Fitting a helical minibinder to a CesT family chaperone

A shallow surface that mixes greasy side chains with exposed backbone poses an awkward chemical problem: a binder has to cover the hydrocarbon without stranding polar groups that were content in water. The target here, a CesT family type III secretion system chaperone from Hahella, offered such a site, built from helices, strands and the loops between them.

The target sequence was: MSAQRDAFSQWLMELNSQWGLDCLALDANNQCHLLLDNHELSFGLSNDEQELSLWSPVASTESFLGNAERLTELLVMNFNDTASLAGSTLAMDKDHRHILLCYRTTVKALDAHSLGCVLQNFGETISIVARKLMASVNNENEGRASENGALYLRA

The starting minibinder, 89 residues long, was: MSEIEKFAEKFAEALEKIVEKKYPDASEEEKEQKRRQGVNGLYSMMLNFAGFAKHLGGKYSDEEIEDMKQEARDFAKAVKERIKERKSQ

Computed backbone of the complex, before any changes:
Amino acid sequence: MSAQRDAFSQWLMELNSQWGLDCLALDANNQCHLLLDNHELSFGLSNDEQELSLWSPVASTESFLGNAERLTELLVMNFNDTASLAGSTLAMDKDHRHILLCYRTTVKALDAHSLGCVLQNFGETISIVARKLMASVNNENEGRASENGALYLRA
Amino acid sequence: MSEIEKFAEKFAEALEKIVEKKYPDASEEEKEQKRRQGVNGLYSMMLNFAGFAKHLGGKYSDEEIEDMKQEARDFAKAVKERIKERKSQ
């Protein structure tokens, strides 16, 4: 329908070819949902197709409300560790069940190459954030996940 | 008790434990500043979702977005109220 959607879909086809994939495609809602290294990664176009949004759940809310040290790390990361977030933001979903890593950019600034960089950078940011949040838990003990939800971020 | 009030109670309890553990020798004024930062931090994450959701391709109406913002305000108010109750005891 839109020339912008068609161009974006063509960039995804190019990335599929470059990366040996077939999963990069927009669904009927202009979204794509991926599983990368056991982390969910989703992206989608806005209604006017001018904005690209990326998001990933990186923690459960329950795991932080039961653990003051993990809650501290989450809040510190959001304000004091902007390099680890690499332009992404932390958000709490509508149901207050998940902490999301979110990133948004303008589609006009993209082409197939820069879209690939955005996807790769976001995937790396998910790994960094998840590792940092999981590291505060793993300092306790292996196998203590059920009490604190401490293993939420593991693959 | 509503779900947002239960959430606020758990957060207020966690926040107080953090402040006392991390800043045991801080003045009450400094502890209050840290409490405010914590409330504002989680409040901002709720608002970040509302702003992000606005761009999710019509998944959420303007009314639903405004409801999310109001819920964030109600959460922050509830947390502040729980903290006041603990201090008055």
């Amino acid at each position: 329908m839109s020339a912008q959607r068609d161009a974006f879909s063509q960039w995804l086809m190019e990335l599929n070819s470059q990366w040996g994939l077939d999963c990069l495609a927009l669904d009927a809602n202009n979204q794509c949902h991926l599983l990368l290294d056991n982390h969910e990664l989703s992206f989608g176009l806005s209604n006017d197709e001018q904005e690209l949004s990326l998001w990933s759940p990186v923690a459960s809310t329950e795991s932080f409300l039961g653990n003051a040290e993990r809650l501290t790390e989450l809040l510190v990361m959001n304000f004091n560790d902007t390099a680890s977030l690499a332009g992404s933001t932390l958000a709490m979903d509508k149901d207050h069940r998940h902490i999301l890593l979110c990133y948004r950019t303008t589609v006009k600034a993209l082409d197939a190459h820069s879209l690939g960089c955005v996807l790769q950078n976001f995937g790396e940011t998910i790994s960094i954030v998840a590792r940092k949040l999981m590291a505060s838990v793993n300092n306790e003990n292996e196998g203590r996940a059920s009490e604190n939800g401490a293993l939420y971020l593991r693959a | 008790m509503s779900e947002i009030e239960k959430f606020a109670e758990k957060f207020a309890e966690a926040l107080e434990k953090i402040v006392e553990k991390k800043y045991p020798d801080a003045s009450e004024e400094e502890k209050e500043q840290k409490r405010r930062q914590g409330v504002n931090g989680l409040y901002s994450m709720m608002l970040n979702f509302a702003g992000f959701a606005k761009h999710l391709g019509g998944k959420y109406s303007d009314e639903e977005i405004e409801d999310m913002k109001q819920e964030a305000r109600d959460f922050a108010k509830a947390v502040k109220e729980r903290i006041k109750e603990r201090k008055s005891q």

All structures and changes in binding described here came from computation, not experiment. Every edit was made in the binder, and each variant was built on and compared with the current lead, initially the starting design.

The first variant was Lys21His/Gly41His/Phe49Met. In helix 1, Lys21 formed a salt bridge with target Glu69. In helix 2, Gly41 grazed target Leu75, Asn78 and Phe79, while Phe49 lay across target Ala91, Met92, Asp93, Lys94 and Leu100. The combination was predicted to destabilize the complex. His41 reached Leu75 and Phe79, but the salt bridge vanished and Met49 kept only Met92 and Asp93. The blame could not be assigned to any one edit.

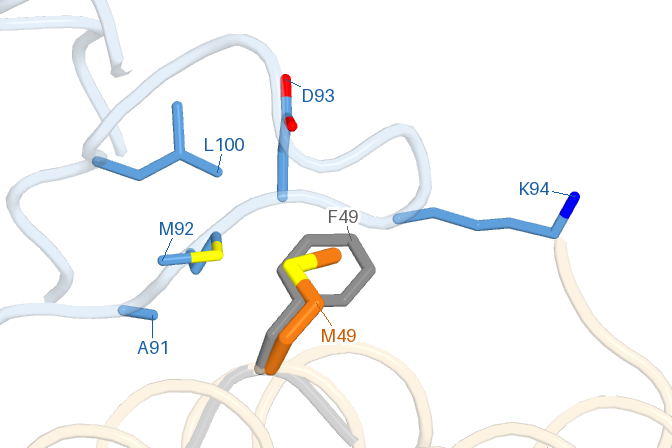
Phe49Met, with the old side chain in gray, the new one in orange, and target Ala91, Met92, Asp93, Lys94 and Leu100 in blue. Throughout, dashed lines are the polar contacts of just the one model drawn; some don't hold up in repeat predictions, and the text doesn't count them.

Phe52Ala changed a helix 2 residue that rested against Ser53, Trp55 and Cys102 on the target's strands. This variant was expected to be a much weaker binder. Ala52 only brushed target Arg104, and a new hydrogen bond from the binder's Gly51 backbone to that arginine did not compensate. A methyl group presumably left bare the patch that the ring had covered.

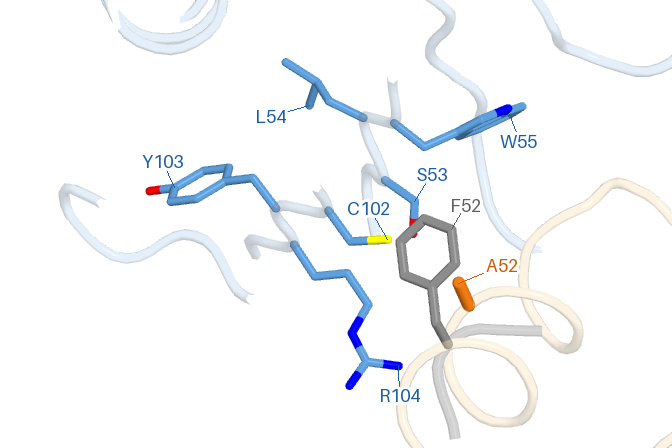
Phe52Ala among target Ser53, Trp55, Cys102 and Arg104.

Gly41Ile/Asn48Gln/Leu56Tyr again replaced the glycine near target Leu75. It also changed Asn48, which hydrogen-bonded to the backbone of target Leu90 and touched Ala91, and the loop residue Leu56, which leaned on target Trp55. The predicted result was a less stable complex. Ile41 met Leu75 and Phe79, and Tyr56 stayed on Trp55, but Gln48 lost the hydrogen bond. Its extra methylene may have misplaced the amide, although the edits were not separated.

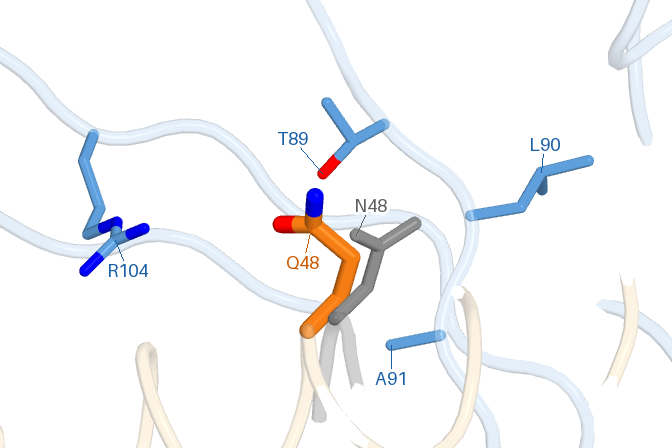
Asn48Gln beside target Thr89, Leu90, Ala91 and Arg104.

Phe49Leu was a single edit of the ring lying along target Ala91 to Lys94 and Leu100. It was predicted to destabilize the complex severely. Leu49 retained only Asp93 and Lys94, though the binder's Phe52 and His55 made new contacts with target Arg104. Perhaps the forked side chain sat awkwardly against this stretch; lost contacts alone need not account for so large a penalty.

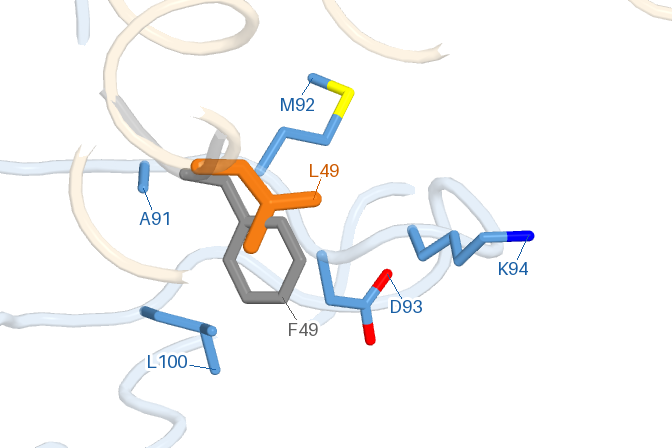
Phe49Leu with target Ala91, Met92, Asp93, Lys94 and Leu100.

In Lys22Leu/Asn48Val/Phe49Gln, a helix 1 lysine that skimmed target Thr72 changed along with the asparagine bonded to target Leu90 and the neighboring ring. Binding was expected to be far weaker, and the binder could not be placed reliably on the target. Valine has no side-chain group that could replace the asparagine's hydrogen bond, but without a trustworthy structure the cause stayed open.

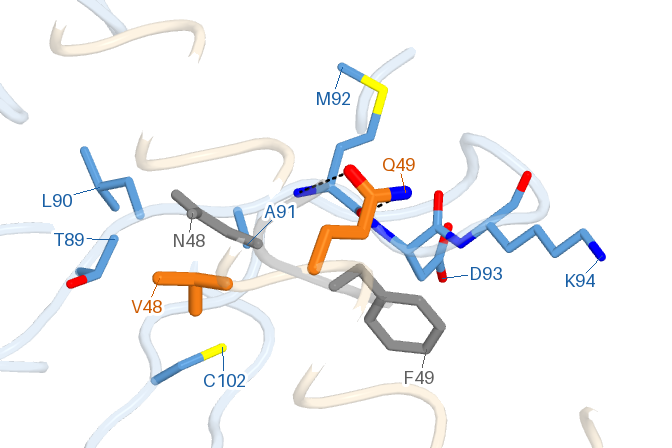
Phe49Gln and Asn48Val near target Thr89 to Lys94 and Cys102.

Gly41Ser/Leu42Met/Met45Ile altered the part of helix 2 facing the target's Leu75. Gly41 made little contact, Leu42 touched target Met92, and Met45 sat against target Leu74, Leu90 and Ala91 while forming a main-chain hydrogen bond with Met92. These edits were predicted to stabilize the complex, and the variant became the current lead. Ser41 nestled against Leu75 and hydrogen-bonded to its backbone and to Asn78. Met42 extended its reach to target Phe64 and Leu75, and Ile45 added packing with Asn78 and Met92 while preserving the earlier contacts. Fuller packing and better-satisfied polar groups probably both helped, though no edit could be credited alone.

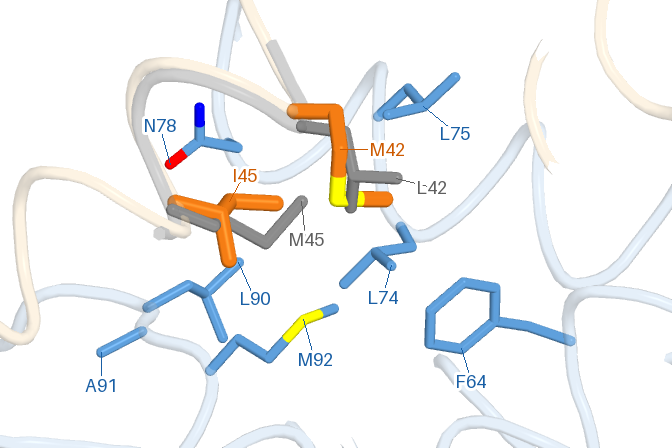
Met45Ile and Leu42Met among target Phe64, Leu74, Leu75, Asn78, Leu90, Ala91 and Met92.

Next came Phe11Tyr/Met42Gln/Phe49Val. In the current lead, helix 1's Phe11 touched target Leu65, Leu71 and Leu75, Met42 touched target Phe64, Leu75 and Met92, and Phe49 held its original place. A much weaker binder was expected, and no dependable bound arrangement emerged. Putting a hydroxyl and an amide into greasy surroundings could have been costly, as could the valine.

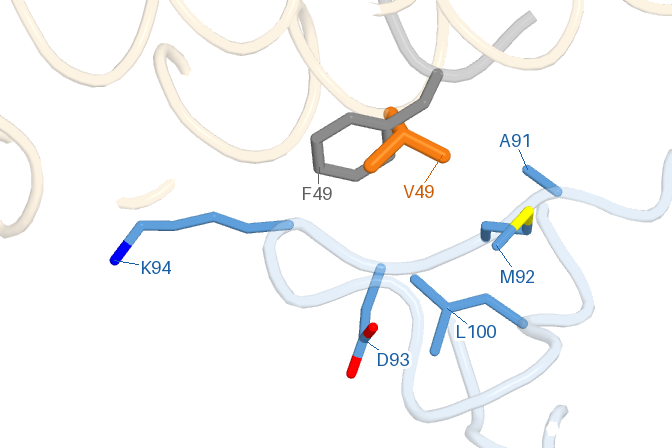
Phe49Val with target Ala91, Met92, Asp93, Lys94 and Leu100.

Ser41Thr added a methyl group to the serine that hydrogen-bonded to target Leu75 and Asn78. The edit was predicted to destabilize the complex. Thr41 still touched both residues but bonded to neither, and the binder's Phe11 and Met42 came away from Leu75. Branching so close to the backbone may have nudged the helix out of its hydrogen-bonding position.

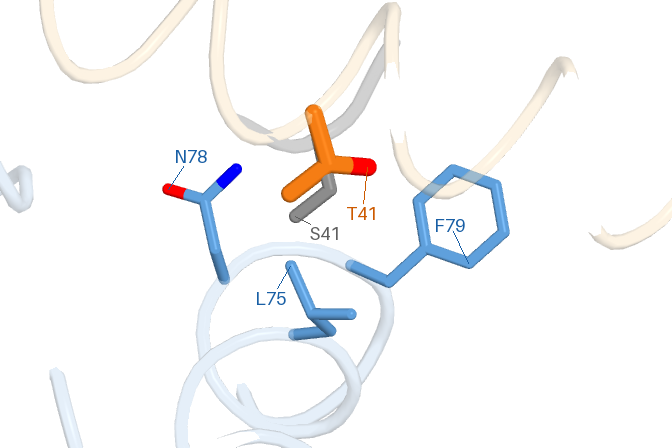
Ser41Thr facing target Leu75, Asn78 and Phe79.

Met42Arg replaced the methionine lodged among target Phe64, Leu75 and Met92. The prediction was for a sharply destabilized complex, with no reliable placement of the binder. The likely reason was the cost of stripping water from a charged guanidinium group in a hydrophobic pocket.

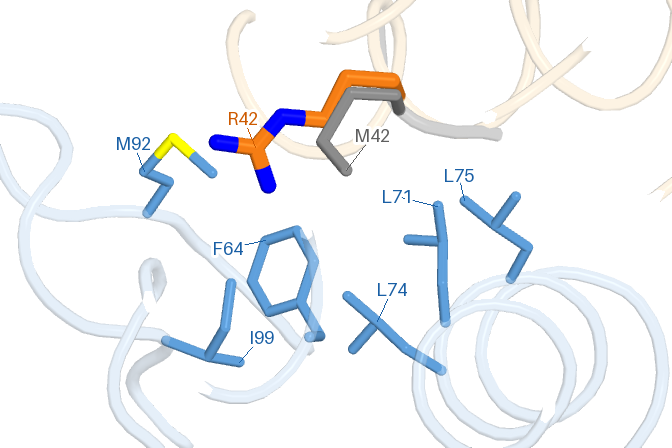
Met42Arg, with the variant laid onto the earlier design's pose, among target Phe64, Leu71, Leu74, Leu75, Met92 and Ile99.

Phe52Met exchanged the ring on target Ser53, Trp55 and Cys102 for a flexible chain. This variant was expected to bind more weakly. Met52 held Trp55 and Cys102 but lost Ser53, and the binder's Phe49 slipped off target Ala91. The milder penalty than with alanine suggested that hydrophobic bulk did part of the job and a broad, rigid ring did it better.

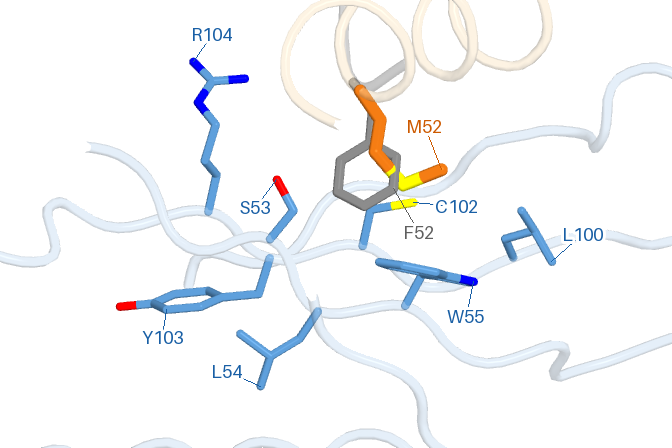
Phe52Met among target Ser53, Trp55, Leu100, Cys102 and Arg104.

Ile4Lys/Leu15Ala/Met68Leu involved two helix 1 residues in marginal contact with the target, Ile4 at His96 and Leu15 at Leu75, and helix 3's Met68, which lay against target Lys94. Together they were predicted to destabilize the complex. Lys4 found no lasting partner, Ala15 touched target Gly66, and Leu68 scarcely reached Lys94. The binder's Lys10 gained a salt bridge to target Glu62, but Ser41 lost its hydrogen bonds involving backbone, hinting that the binder had shifted in its seat.

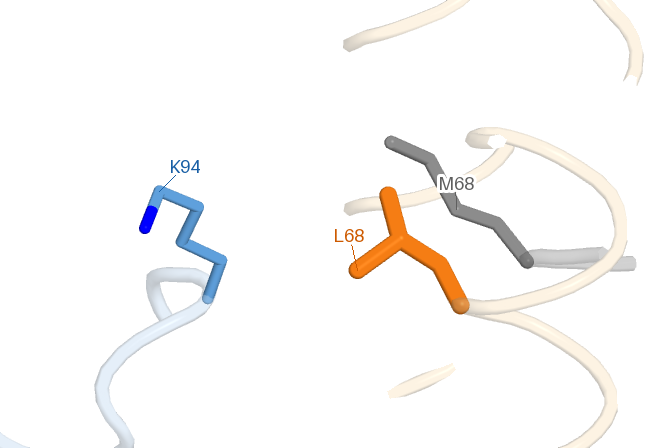
Met68Leu beside target Lys94.

Gln37Ile changed a helix 2 residue that only skimmed target Phe79. Predicted stability was essentially unchanged, and the current lead was retained. Ile37 made no persistent contact, so the position was probably too peripheral for added hydrocarbon to matter.

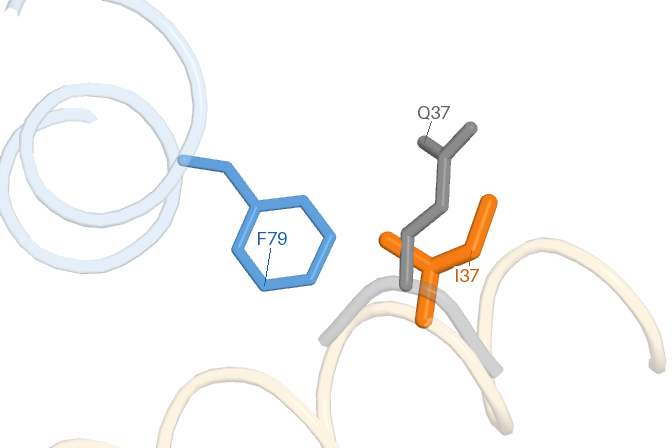
Gln37Ile near target Phe79.

With Phe49Ile, the ring spanning target Ala91 to Lys94 and Leu100 gave way to a beta-branched side chain. The variant was expected to be a weaker binder. Ile49 touched only Ala91, and the binder's Phe7 left target His96, although His55 and Gly57 gained hydrogen bonds to target Arg104 and Asn47, respectively. As with leucine, a poorly fitting branched shape may have disturbed the surrounding interface.

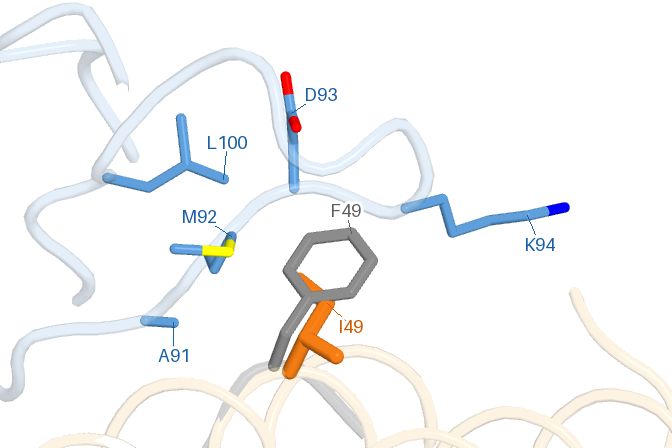
Phe49Ile with target Ala91, Met92, Asp93, Lys94 and Leu100.

Phe7His/Ile18Leu/Gln37Asn combined two helix 1 edits with another near target Phe79. Phe7 had touched target Thr61, Leu65, Met92 and His96, and Ile18 had touched target Ala68 and Leu71. The complex was predicted to be much less stable. His7 kept only Leu65, Leu18 moved to target Thr72, and Asn37 remained marginal. The binder's Phe11 and Ser41 also lost interactions with target Leu75. Loosening helix 1 at two points was a plausible cause, though neither edit was tested alone.

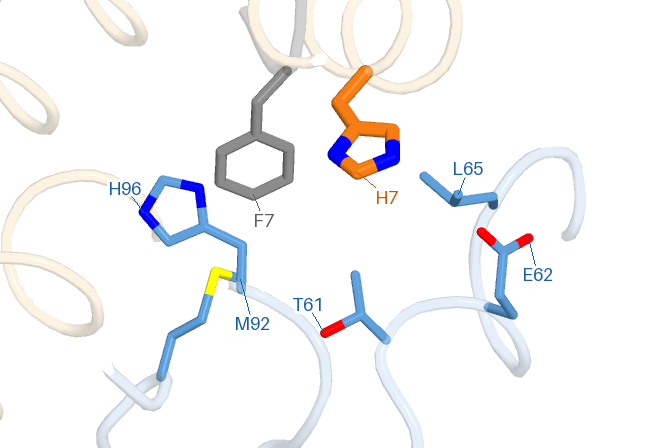
Phe7His among target Thr61, Glu62, Leu65, Met92 and His96.

Ala14Thr enlarged a helix 1 residue that lay just within reach of target Leu65 and Leu71. This variant was expected to be a stronger binder and became the current lead. Thr14 hydrogen-bonded to the backbone of target Gly66 and fitted against Gly66 and Leu71. The binder's Ile4 and Ile18 picked up target His96 and Thr72, respectively, while Phe11 gave up Leu65. Threonine apparently suited this border, offering a hydroxyl to the loop and a methyl to its greasy surroundings.

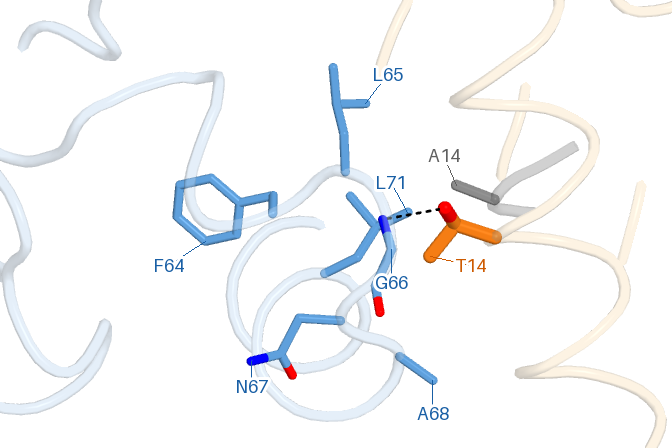
Ala14Thr beside target Phe64 to Ala68 and Leu71.

Phe49Gly removed the side chain that covered target Ala91 to Lys94 and Leu100. It was predicted to leave stability about the same, and was not carried forward. Gly49 hardly met Ala91 and Met92, while the binder's Phe52 gained target Arg104. The contacts did not explain this tolerance. Possibly an ill-fitting side chain cost more than none, or the lead, now carrying Thr14, depended less on this position.

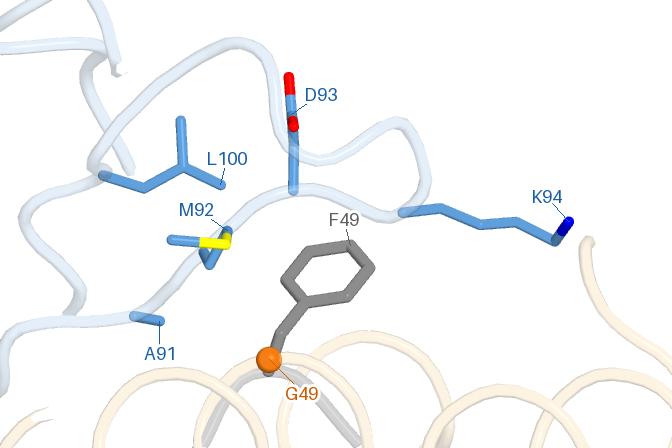
Phe49Gly with target Ala91, Met92, Asp93, Lys94 and Leu100.

Phe7Met replaced the ring that now touched target Thr61, Leu65 and Met92. The variant was expected to bind about as well as the current lead, which stayed in place. Met7 kept Leu65 and Met92 and traded Thr61 for target His96, while the binder's Thr14 switched its hydrogen bond from the backbone of target Gly66 to that of Leu65. A flexible hydrophobic chain seemed sufficient here.

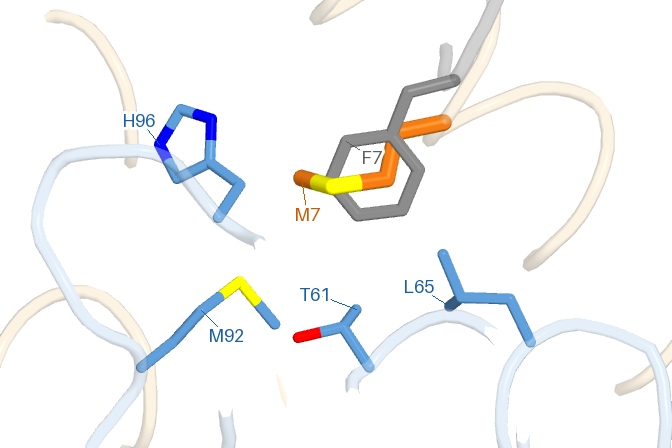
Phe7Met among target Thr61, Leu65, Met92 and His96.

Ser41His put an imidazole in place of the hydroxyl bonded to target Leu75 and Asn78. No appreciable change in stability was predicted, so serine was kept. His41 preserved the hydrogen bond to the Leu75 backbone and gained packing with target Phe79, but lost the bonds to Asn78, and the binder's Ile18 and Ile45 shed some contacts. Gains and losses probably balanced, and the comparison with threonine suggested that reaching the Leu75 backbone mattered more than small size.

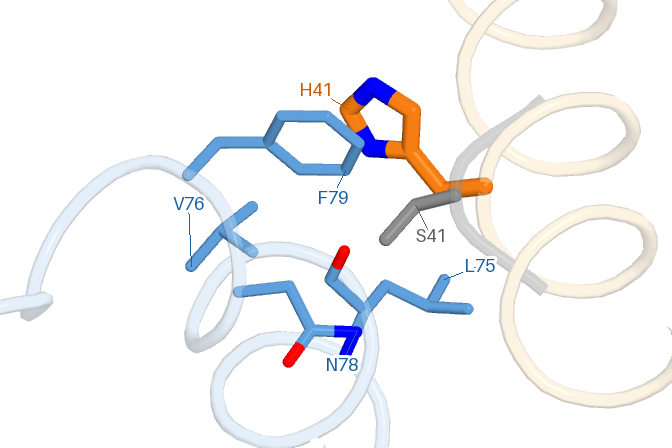
Ser41His facing target Leu75, Val76, Asn78 and Phe79.

The best design overall carried Ala14Thr/Gly41Ser/Leu42Met/Met45Ile. It was expected to be a much stronger binder than the starting design, and its interface was modelled with confidence.

Its sequence was: MSEIEKFAEKFAETLEKIVEKKYPDASEEEKEQKRRQGVNSMYSIMLNFAGFAKHLGGKYSDEEIEDMKQEARDFAKAVKERIKERKSQ

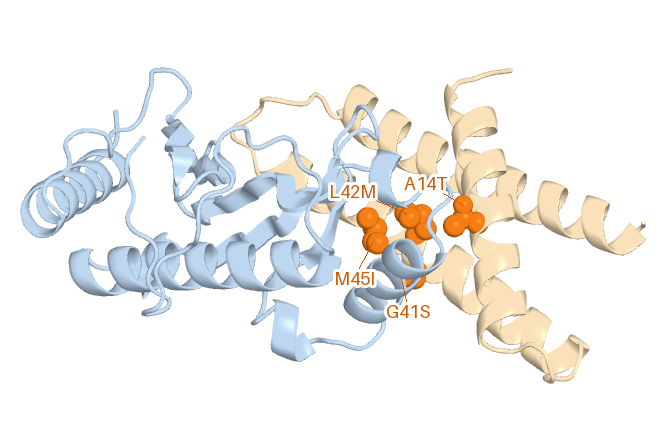
The final complex, with the target in pale blue, the binder in pale orange, and side chains that differ from the start as orange spheres.

The predictions favored a hydrophobic core bordered by hydrogen bonds to the target's backbone. On the binder's helix 1, Phe7, Phe11 and Ile18 covered the target surface around Leu65, Leu71 and Leu75, with methionine an acceptable substitute at position 7. On helix 2, Met42 and Ile45 lay against the region of target Leu74, Leu75 and Leu90 to Met92, and position 52 preferred a phenylalanine ring over target Trp55 and Cys102. Among the polar positions, the favored choices were threonine at 14 for the target's Gly66 loop and serine or histidine at 41 for the target's Leu75 backbone. Binder Asn48, bonded to target Leu90, and Lys21, paired with target Glu69, looked worth keeping, although neither was changed alone.

The predictions argued against a positive charge at binder position 42, a smaller or more flexible side chain at 52, and threonine at 41. At position 49 they disfavored leucine and isoleucine, yet tolerated glycine in the final lead, so avoiding a poor fit there appeared to matter more than simply supplying hydrophobic bulk.